Researcher: The target is an HTH asnC-type domain-containing protein, with this sequence: MLDETDRRLLTALQKNAHLTAQELGQQLNLSSSQAGRRRQRLEADGYIRGYHARLDPVRMGLNVQGFVQVHLGTHGPEHSASFARLMATRPEIVSVWTMTGDADYLLRVYCDDLPSLNRLIHDVLLPHQAVSRVHSQIVMDQLKQDGPLPT

The starting design is a 92-residue minibinder: GHTRRLLFEDPVKVRAGSRLFRVTLRIFLQTDKRTGGEAIRFTLDTERISPSGRVRPLYRLTLVGRNEEQTRRALEIAEEYRPSRIRIIRAS

In silico complex, binder last:
Amino acid sequence: MLDETDRRLLTALQKNAHLTAQELGQQLNLSSSQAGRRRQRLEADGYIRGYHARLDPVRMGLNVQGFVQVHLGTHGPEHSASFARLMATRPEIVSVWTMTGDADYLLRVYCDDLPSLNRLIHDVLLPHQAVSRVHSQIVMDQLKQDGPLPT
Amino acid sequence: GHTRRLLFEDPVKVRAGSRLFRVTLRIFLQTDKRTGGEAIRFTLDTERISPSGRVRPLYRLTLVGRNEEQTRRALEIAEEYRPSRIRIIRAS
């Protein structure tokens, strides 16, 4: 259960996760120990899932961002589990969703270049026995990054 | 909705081991019916051709250029994906 001060704390942390308990207290009109306890509770309760560095894909040499739709021809539990394990092994696949539309899965991928994306599609995904077809699109521009969640 | 007018089509047959595939690049002029806005759509379709001649779709890459820069990049991507530059291998 979030009170208004908790919401303000979460907003501040989404903007700058390096804030100290003292800095949070100053912004929220709390003591450092009050701010620290609130942060710890929000972490323990799972509102704050973790802290991670956000990298620039282009600087890392990951020049292709794609969205890949996968259609399964065979849907049994063993085939789905096998495909899920395959997807988990691939660092290029950074997000996976099950979909309500025609595709069974939507994947967000980062690859070094177009040949690398091609190898992921043709050498990894399409050969899997459960996969019937794949449809991909390549991101031209990302106009907005994953932004903070509204509180 | 959109209307699409085909500008270019280039089907190429590709053999990988005993398997036969057809890779087709298509380029369309896409026009938004409501606004009249234009875009260039590229599709690269890979299909498996059975020994009996039946065709099964396997893969589609879709690219849309909504300005000159995006269209130029989409064309570069499509050219890099064409069969002369892409190996299509389906292990069995």
């Amino acid at each position: 259960m979030l009170d208004e001060t908790d919401r303000r704390l979460l907003t501040a942390l989404q903007k700058n996760a390096h804030l100290t308990a003292q800095e949070l207290g100053q912004q929220l009109n709390l003591s450092s120990s009050q701010a620290g306890r609130r942060r710890q509770r929000l972490e323990a309760d799972g509102y704050i899932r973790g802290y991670h560095a956000r990298l620039d894909p282009v600087r890392m040499g990951l020049n292709v961002q794609g969205f890949v739709q996968v259609h399964l021809g065979t849907h049994g539990p063993e085939h789905s589990a096998s495909f899920a394990r395959l997807m988990a092994t691939r660092p290029e696949i950074v997000s996976v969703w099950t979909m309500t539309g025609d595709a069974d899965y939507l994947l967000r991928v980062y690859c070094d270049d177009l040949p690398s994306l091609n190898r992921l599609i043709h050498d990894v995904l399409l050969p899997h026995q459960a996969v019937s077809r794949v449809h991909s699109q390549i991101v031209m521009d990302q106009l907005k990054q994953d932004g903070p969640l509204p509180t | 909705g959109h209307t699409r007018r085909l500008l270019f089509e280039d089907p190429v047959k590709v053999r990988a081991g005993s398997r036969l595939f057809r890779v087709t690049l298509r380029i369309f002029l896409q026009t938004d019916k409501r606004t009249g806005g234009e875009a260039i759509r590229f599709t690269l379709d890979t299909e498996r051709i059975s020994p009996s001649g039946r065709v099964r779709p396997l893969y589609r890459l879709t690219l849309v250029g909504r300005n000159e820069e995006q269209t130029r990049r989409a064309l570069e991507i499509a050219e890099e994906y064409r069969p002369s530059r892409i190996r299509i291998i389906r292990a069995s």

Where do they meet?

Modeller: The structures and binding outcomes here are all computer predictions, not measurements. The target offers a strand, Ser132 to Ile138, with Met140 just beyond it, and a helical surface from Leu114 to Asp123. The binder's fourth strand pairs with the target strand through backbone hydrogen bonds from Leu58, Arg60 and Thr62. The binder's helix lies against target Leu114, Asn118, Ile138 and Met140.

Researcher: With that design as the baseline, what does Tyr59Ile do in the binder's fourth strand?

Modeller: It ranks far worse. Tyr59 rests against target Ile121, His122, Val134 and Ser136, and hydrogen-bonds to Ser136. With isoleucine, the binder cannot be placed reliably. A shorter, branched side chain with no hydroxyl probably cannot bridge the target's helix and strand in the same way.

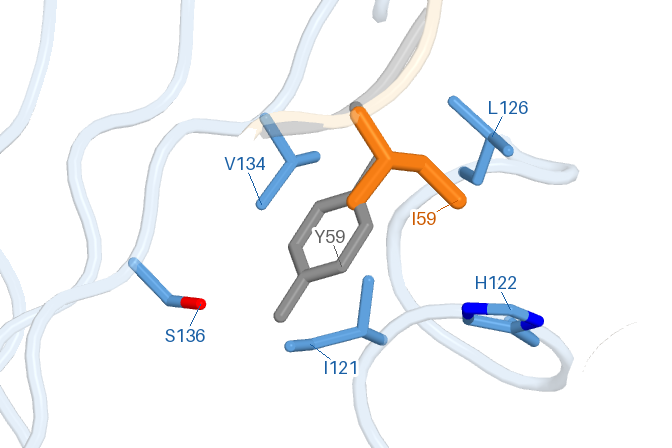
Tyr59Ile, with the old side chain in gray, the new one in orange, and target Ile121, His122, Val134 and Ser136 in blue. Here and below, any dashes link polar atoms that lie close in one sampled model; the text counts only contacts that most of the models share.

Researcher: What about Ile89Lys, in the helix?

Modeller: It is predicted to be tolerated, with no gain, so the baseline stays. Ile89 has no consistent target contact, and lysine only grazes target His122 and Asp123. A positive charge near that aspartate apparently adds little.

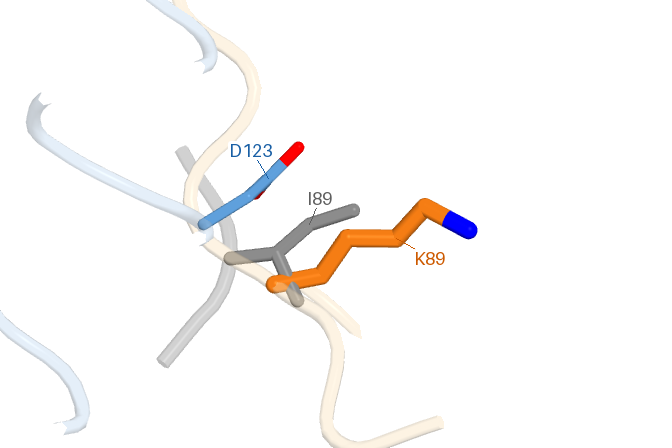
Ile89Lys beside target Asp123.

Researcher: And Arg60Lys, in the pairing strand?

Modeller: The mutant ranks about the same and is not kept. Both residues lie against target His135 and form backbone hydrogen bonds with Val134 and Ser136, bonds that need no particular side-chain tip.

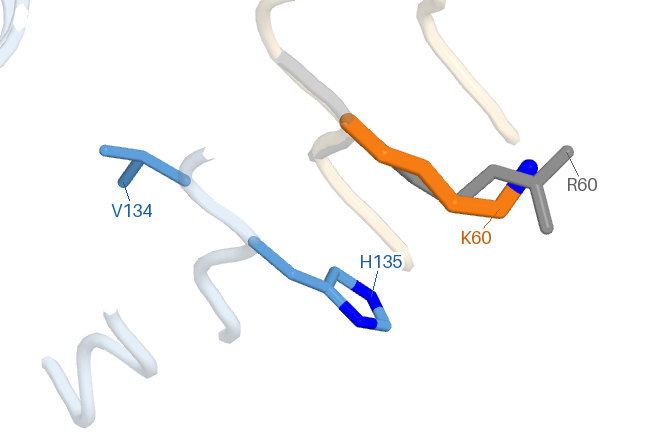
Arg60Lys with target Val134 and His135.

Researcher: How does Arg73Ile fare in the helix?

Modeller: It is expected to make no real difference, so arginine stays. Arg73 leans on target Met140, which the shorter isoleucine scarcely reaches. That suggests this contact contributes little.

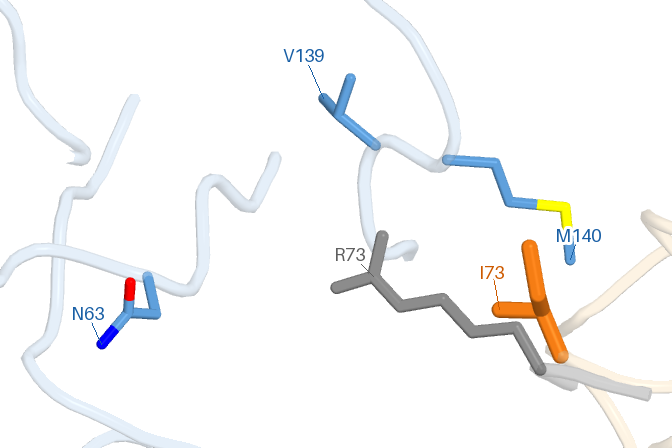
Arg73Ile with target Asn63, Val139 and Met140.

Researcher: Back on the strand, what happens with Leu61Tyr?

Modeller: That substitution is predicted to be severely damaging. Leu61 makes a hydrophobic contact with target Ile138, whereas the mutant has no dependable bound arrangement. My inference is that a space suited to leucine cannot take a larger, rigid ring with a polar tip.

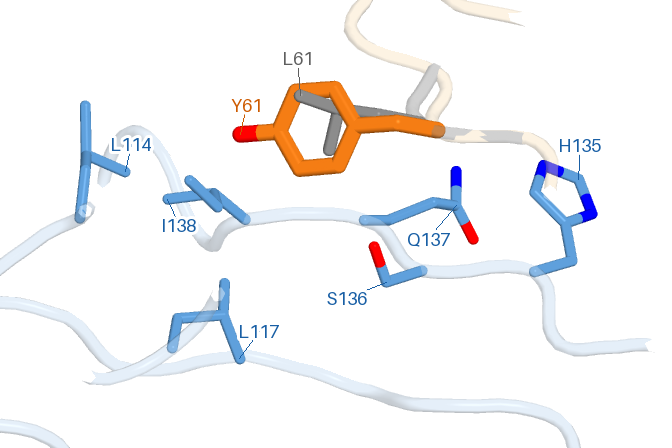
Leu61Tyr among target Leu114, Leu117 and His135 to Ile138.

Researcher: What about Arg87Lys, late in the helix?

Modeller: The ranking is essentially unchanged, and the baseline stands. Neither residue holds a contact with the target, and the positive charge is conserved.

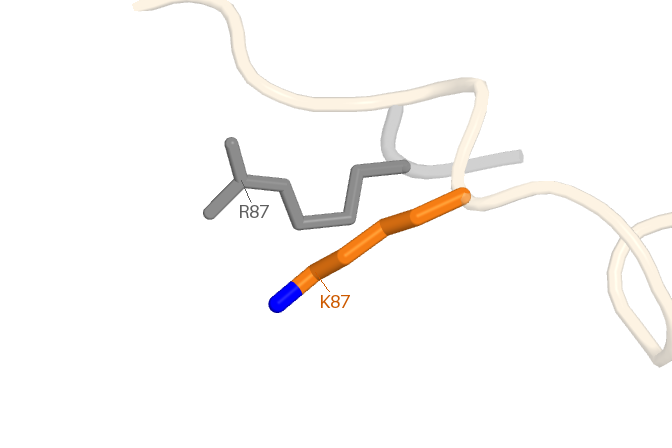
Arg87Lys, with no target residue near enough to show.

Researcher: How does Tyr59Gln compare with the baseline?

Modeller: It ranks worse. Glutamine still touches target Ile121 and hydrogen-bonds to His122, but it gives up tyrosine's packing against His122, Val134 and Ser136, along with the bond to Ser136. A flexible amide seems a poor replacement for the ring's broad surface.

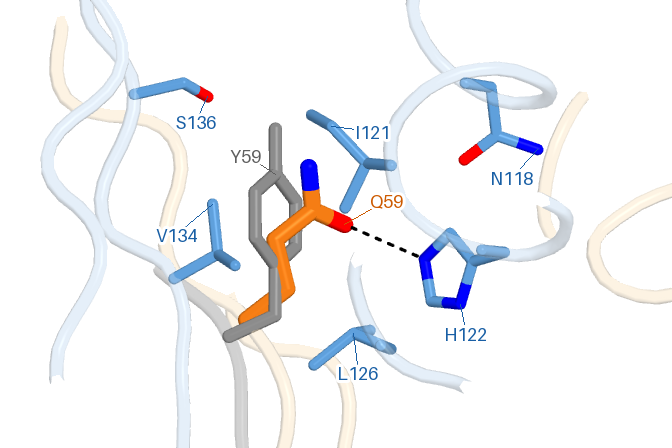
Tyr59Gln with target Asn118, Ile121, His122, Val134 and Ser136.

Researcher: And Val64Leu, further along that strand?

Modeller: It is predicted to be neutral, so valine remains. Either side chain only brushes target Met140, and the extra carbon creates no new packing.

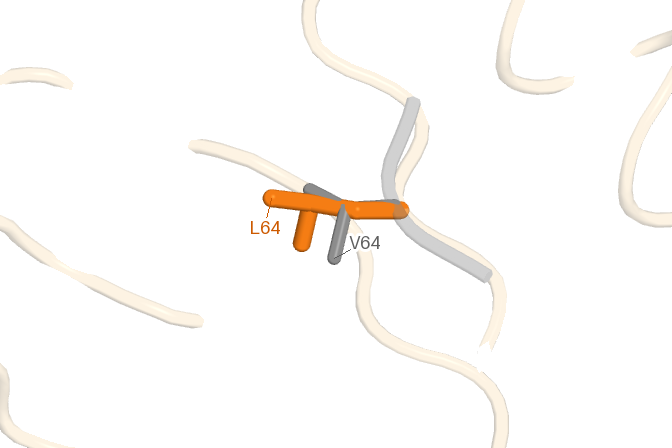
Val64Leu, with no target residue close enough to be drawn.

Researcher: What does Tyr81Met do in the helix?

Modeller: It is expected to help greatly, and this mutant becomes the baseline. Tyr81 sits against target Leu114 and Asn118. Methionine keeps both contacts and also reaches Leu117. Its slender, flexible, nonpolar chain probably settles among those leucines more easily than a rigid ring does.

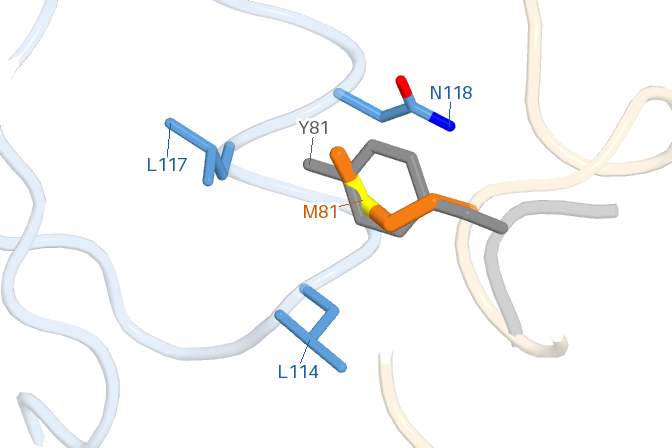
Tyr81Met with target Leu114, Leu117 and Asn118.

Researcher: With Met81 in place, what about Arg85Val, one turn along?

Modeller: It ranks better and is carried forward. Arginine only skims target Asn118, while valine nestles against His122. The neighbours change too: target Asn118 gains a backbone hydrogen bond from binder Met81, a hydrogen bond from Ser84 and packing from Ile88, although Met81 loses its contact with target Leu117. A compact side chain may let this stretch of helix seat more closely, so the benefit need not come from valine's own contact alone.

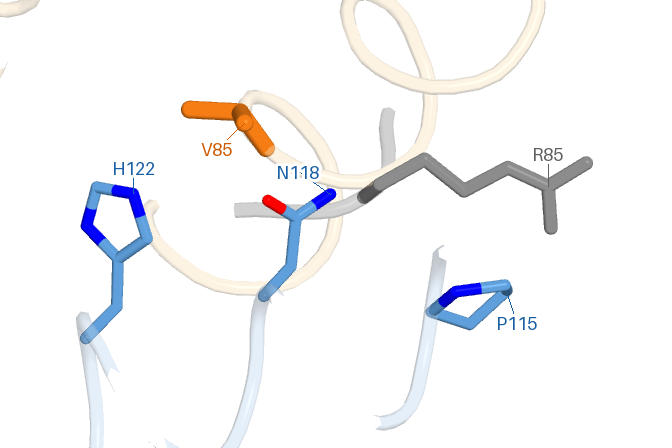
Arg85Val with target Pro115, Asn118 and His122.

Researcher: How does Tyr59Gln fare on this baseline?

Modeller: It is again expected to hurt, so tyrosine stays. Here glutamine touches target Ile121 and Val134 and keeps the hydrogen bond to Ser136. It loses the packing against His122 and Ser136, however, and binder Val85 also comes off His122. Since the hydrogen bond survives, the ring's packing looks like an important part of what tyrosine supplies.

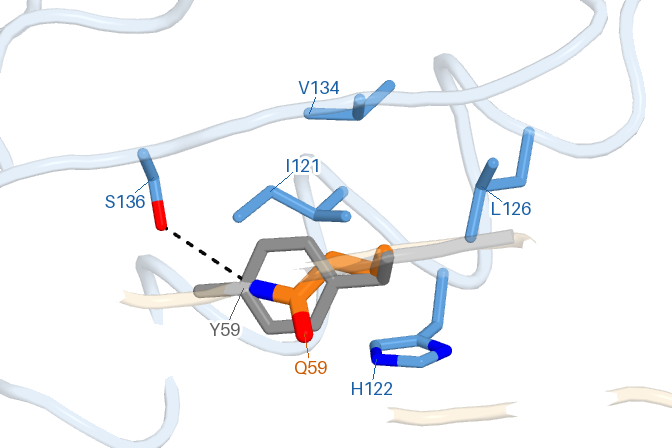
Tyr59Gln with target Ile121, His122, Leu126, Val134 and Ser136.

Researcher: What about Ser84Leu, in the helix?

Modeller: It is predicted to be advantageous and joins the baseline. Serine offers a hydrogen bond to target Asn118. Leucine bonds to that residue through its backbone, while its side chain covers Leu114, Pro115 and Asn118. Elsewhere, binder Ile88 gains contact with target Asp123, binder Thr46 loses contact with target His122, and Met81 gives up its backbone bond to Asn118. Burying the target's nonpolar leucine and proline plausibly outweighs those losses.

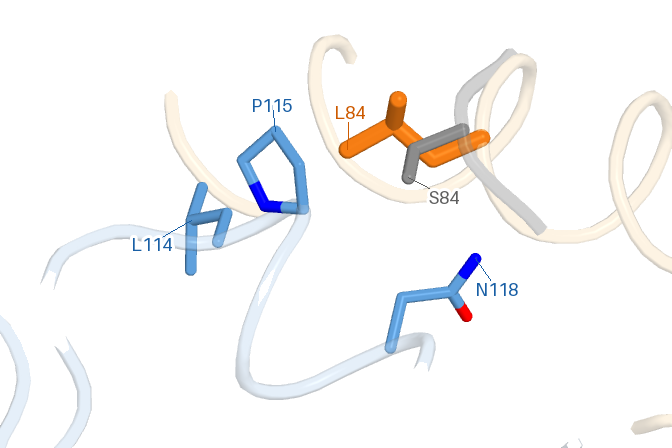
Ser84Leu with target Leu114, Pro115 and Asn118.

Researcher: And Arg56Lys, early in the fourth strand?

Modeller: It ranks level with the baseline and is not adopted. Both long, basic side chains make only glancing contact with target Ser132, at the edge of the site.

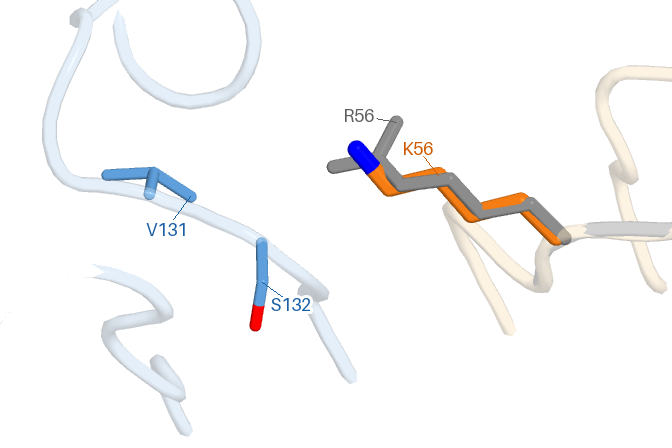
Arg56Lys near target Val131 and Ser132.

Researcher: What does Ile88Leu do near the end of the helix?

Modeller: It is predicted to be damaging, so isoleucine stays. Ile88 fits against target Asn118, Arg119, His122 and Asp123, and leucine keeps all of these except Asp123. The two side chains are equal in size and similarly hydrophobic, so the position of the branch probably matters here.

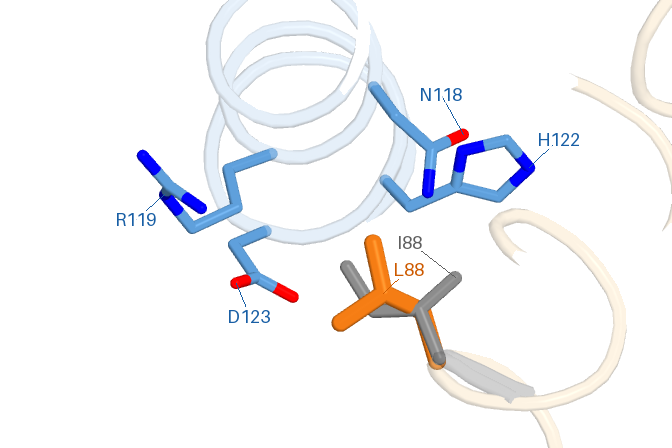
Ile88Leu with target Asn118, Arg119, His122 and Asp123.

Researcher: How about Val85Ile?

Modeller: This one is predicted to be tolerated, without improving on valine, which remains. Isoleucine meets target His122 just as valine does. Both branch next to the backbone, and there appears to be room for the added carbon.

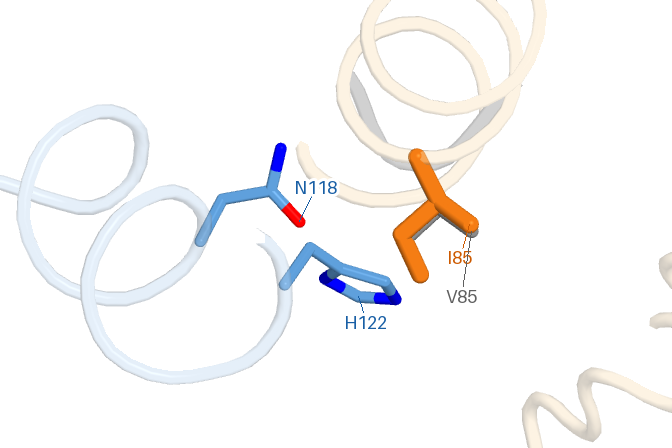
Val85Ile with target Asn118 and His122.

Researcher: What happens with Arg60Leu, which removes a charge from the strand?

Modeller: It is expected neither to help nor to hurt, and the baseline holds. Leucine preserves the backbone bonds to target Val134 and Ser136 and the contact with His135. With arginine, lysine and leucine faring alike, this position seems to work mainly through its backbone.

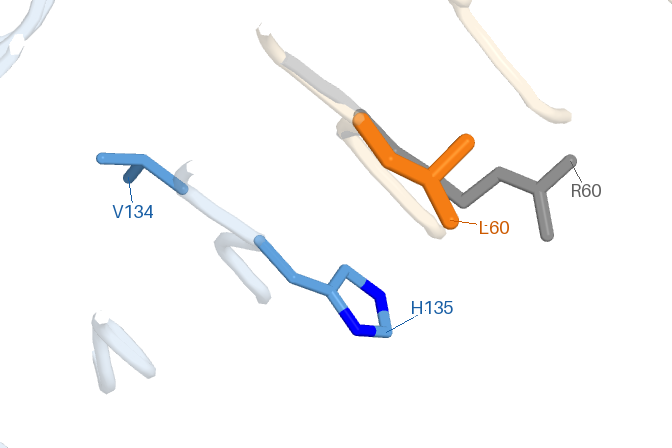
Arg60Leu with target Val134 and His135.

Researcher: And Val85Tyr?

Modeller: It ranks far worse, so valine is retained. Tyrosine keeps the contact with target His122 and even adds Asn118, so the contacts alone do not explain the drop. One reading is that bulk here disturbs how the helices fit together, which would also agree with valine outranking arginine and matching isoleucine.

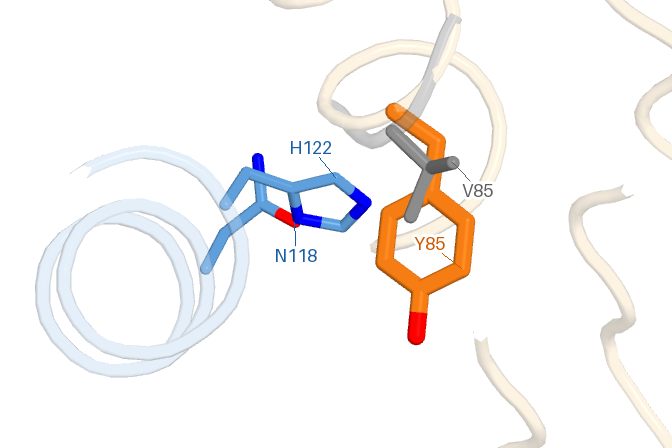
Val85Tyr with target Asn118 and His122.

Researcher: Which design ranks best overall?

Modeller: The one carrying Tyr81Met/Ser84Leu/Arg85Val. It ranks far better than the start, and its interface is predicted with confidence.

Its sequence is: GHTRRLLFEDPVKVRAGSRLFRVTLRIFLQTDKRTGGEAIRFTLDTERISPSGRVRPLYRLTLVGRNEEQTRRALEIAEEMRPLVIRIIRAS

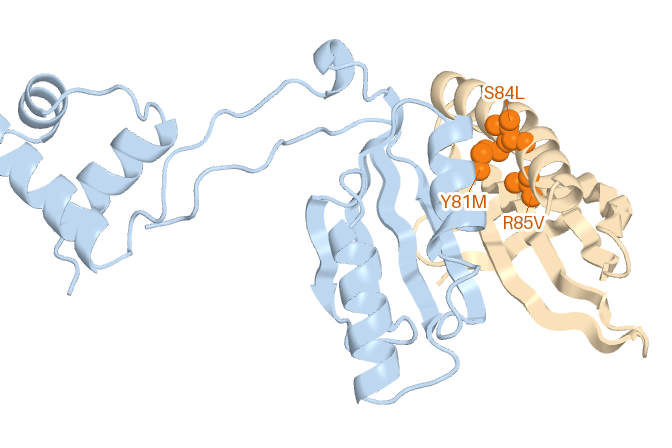
The whole final complex, with the target in pale blue, the binder in pale orange, and the Tyr81Met/Ser84Leu/Arg85Val side chains as orange spheres.

Researcher: So what does this target want from a binder?

Modeller: The predictions favor a paired strand alongside a closely fitted helix. On the strand, binder residues 58, 60 and 62 supply backbone hydrogen bonds to target Val134 and Ser136. Position 59 favors tyrosine, whose ring spans the target's helix and strand, and position 61 favors leucine against target Ile138.

On the binder's helix, they favor nonpolar side chains of particular shapes: flexible methionine at 81 against target Leu114 and Asn118, leucine at 84 over Leu114 and Pro115, compact valine or isoleucine at 85 against His122, and isoleucine at 88 reaching from Asn118 to Asp123.

The substitutions tried at binder positions 56, 60, 64, 73, 87 and 89 make little predicted difference. The choices to avoid, by these predictions, are isoleucine or glutamine at 59, leucine at 88, arginine at 85, and a bulky tyrosine at 61, 81 or 85.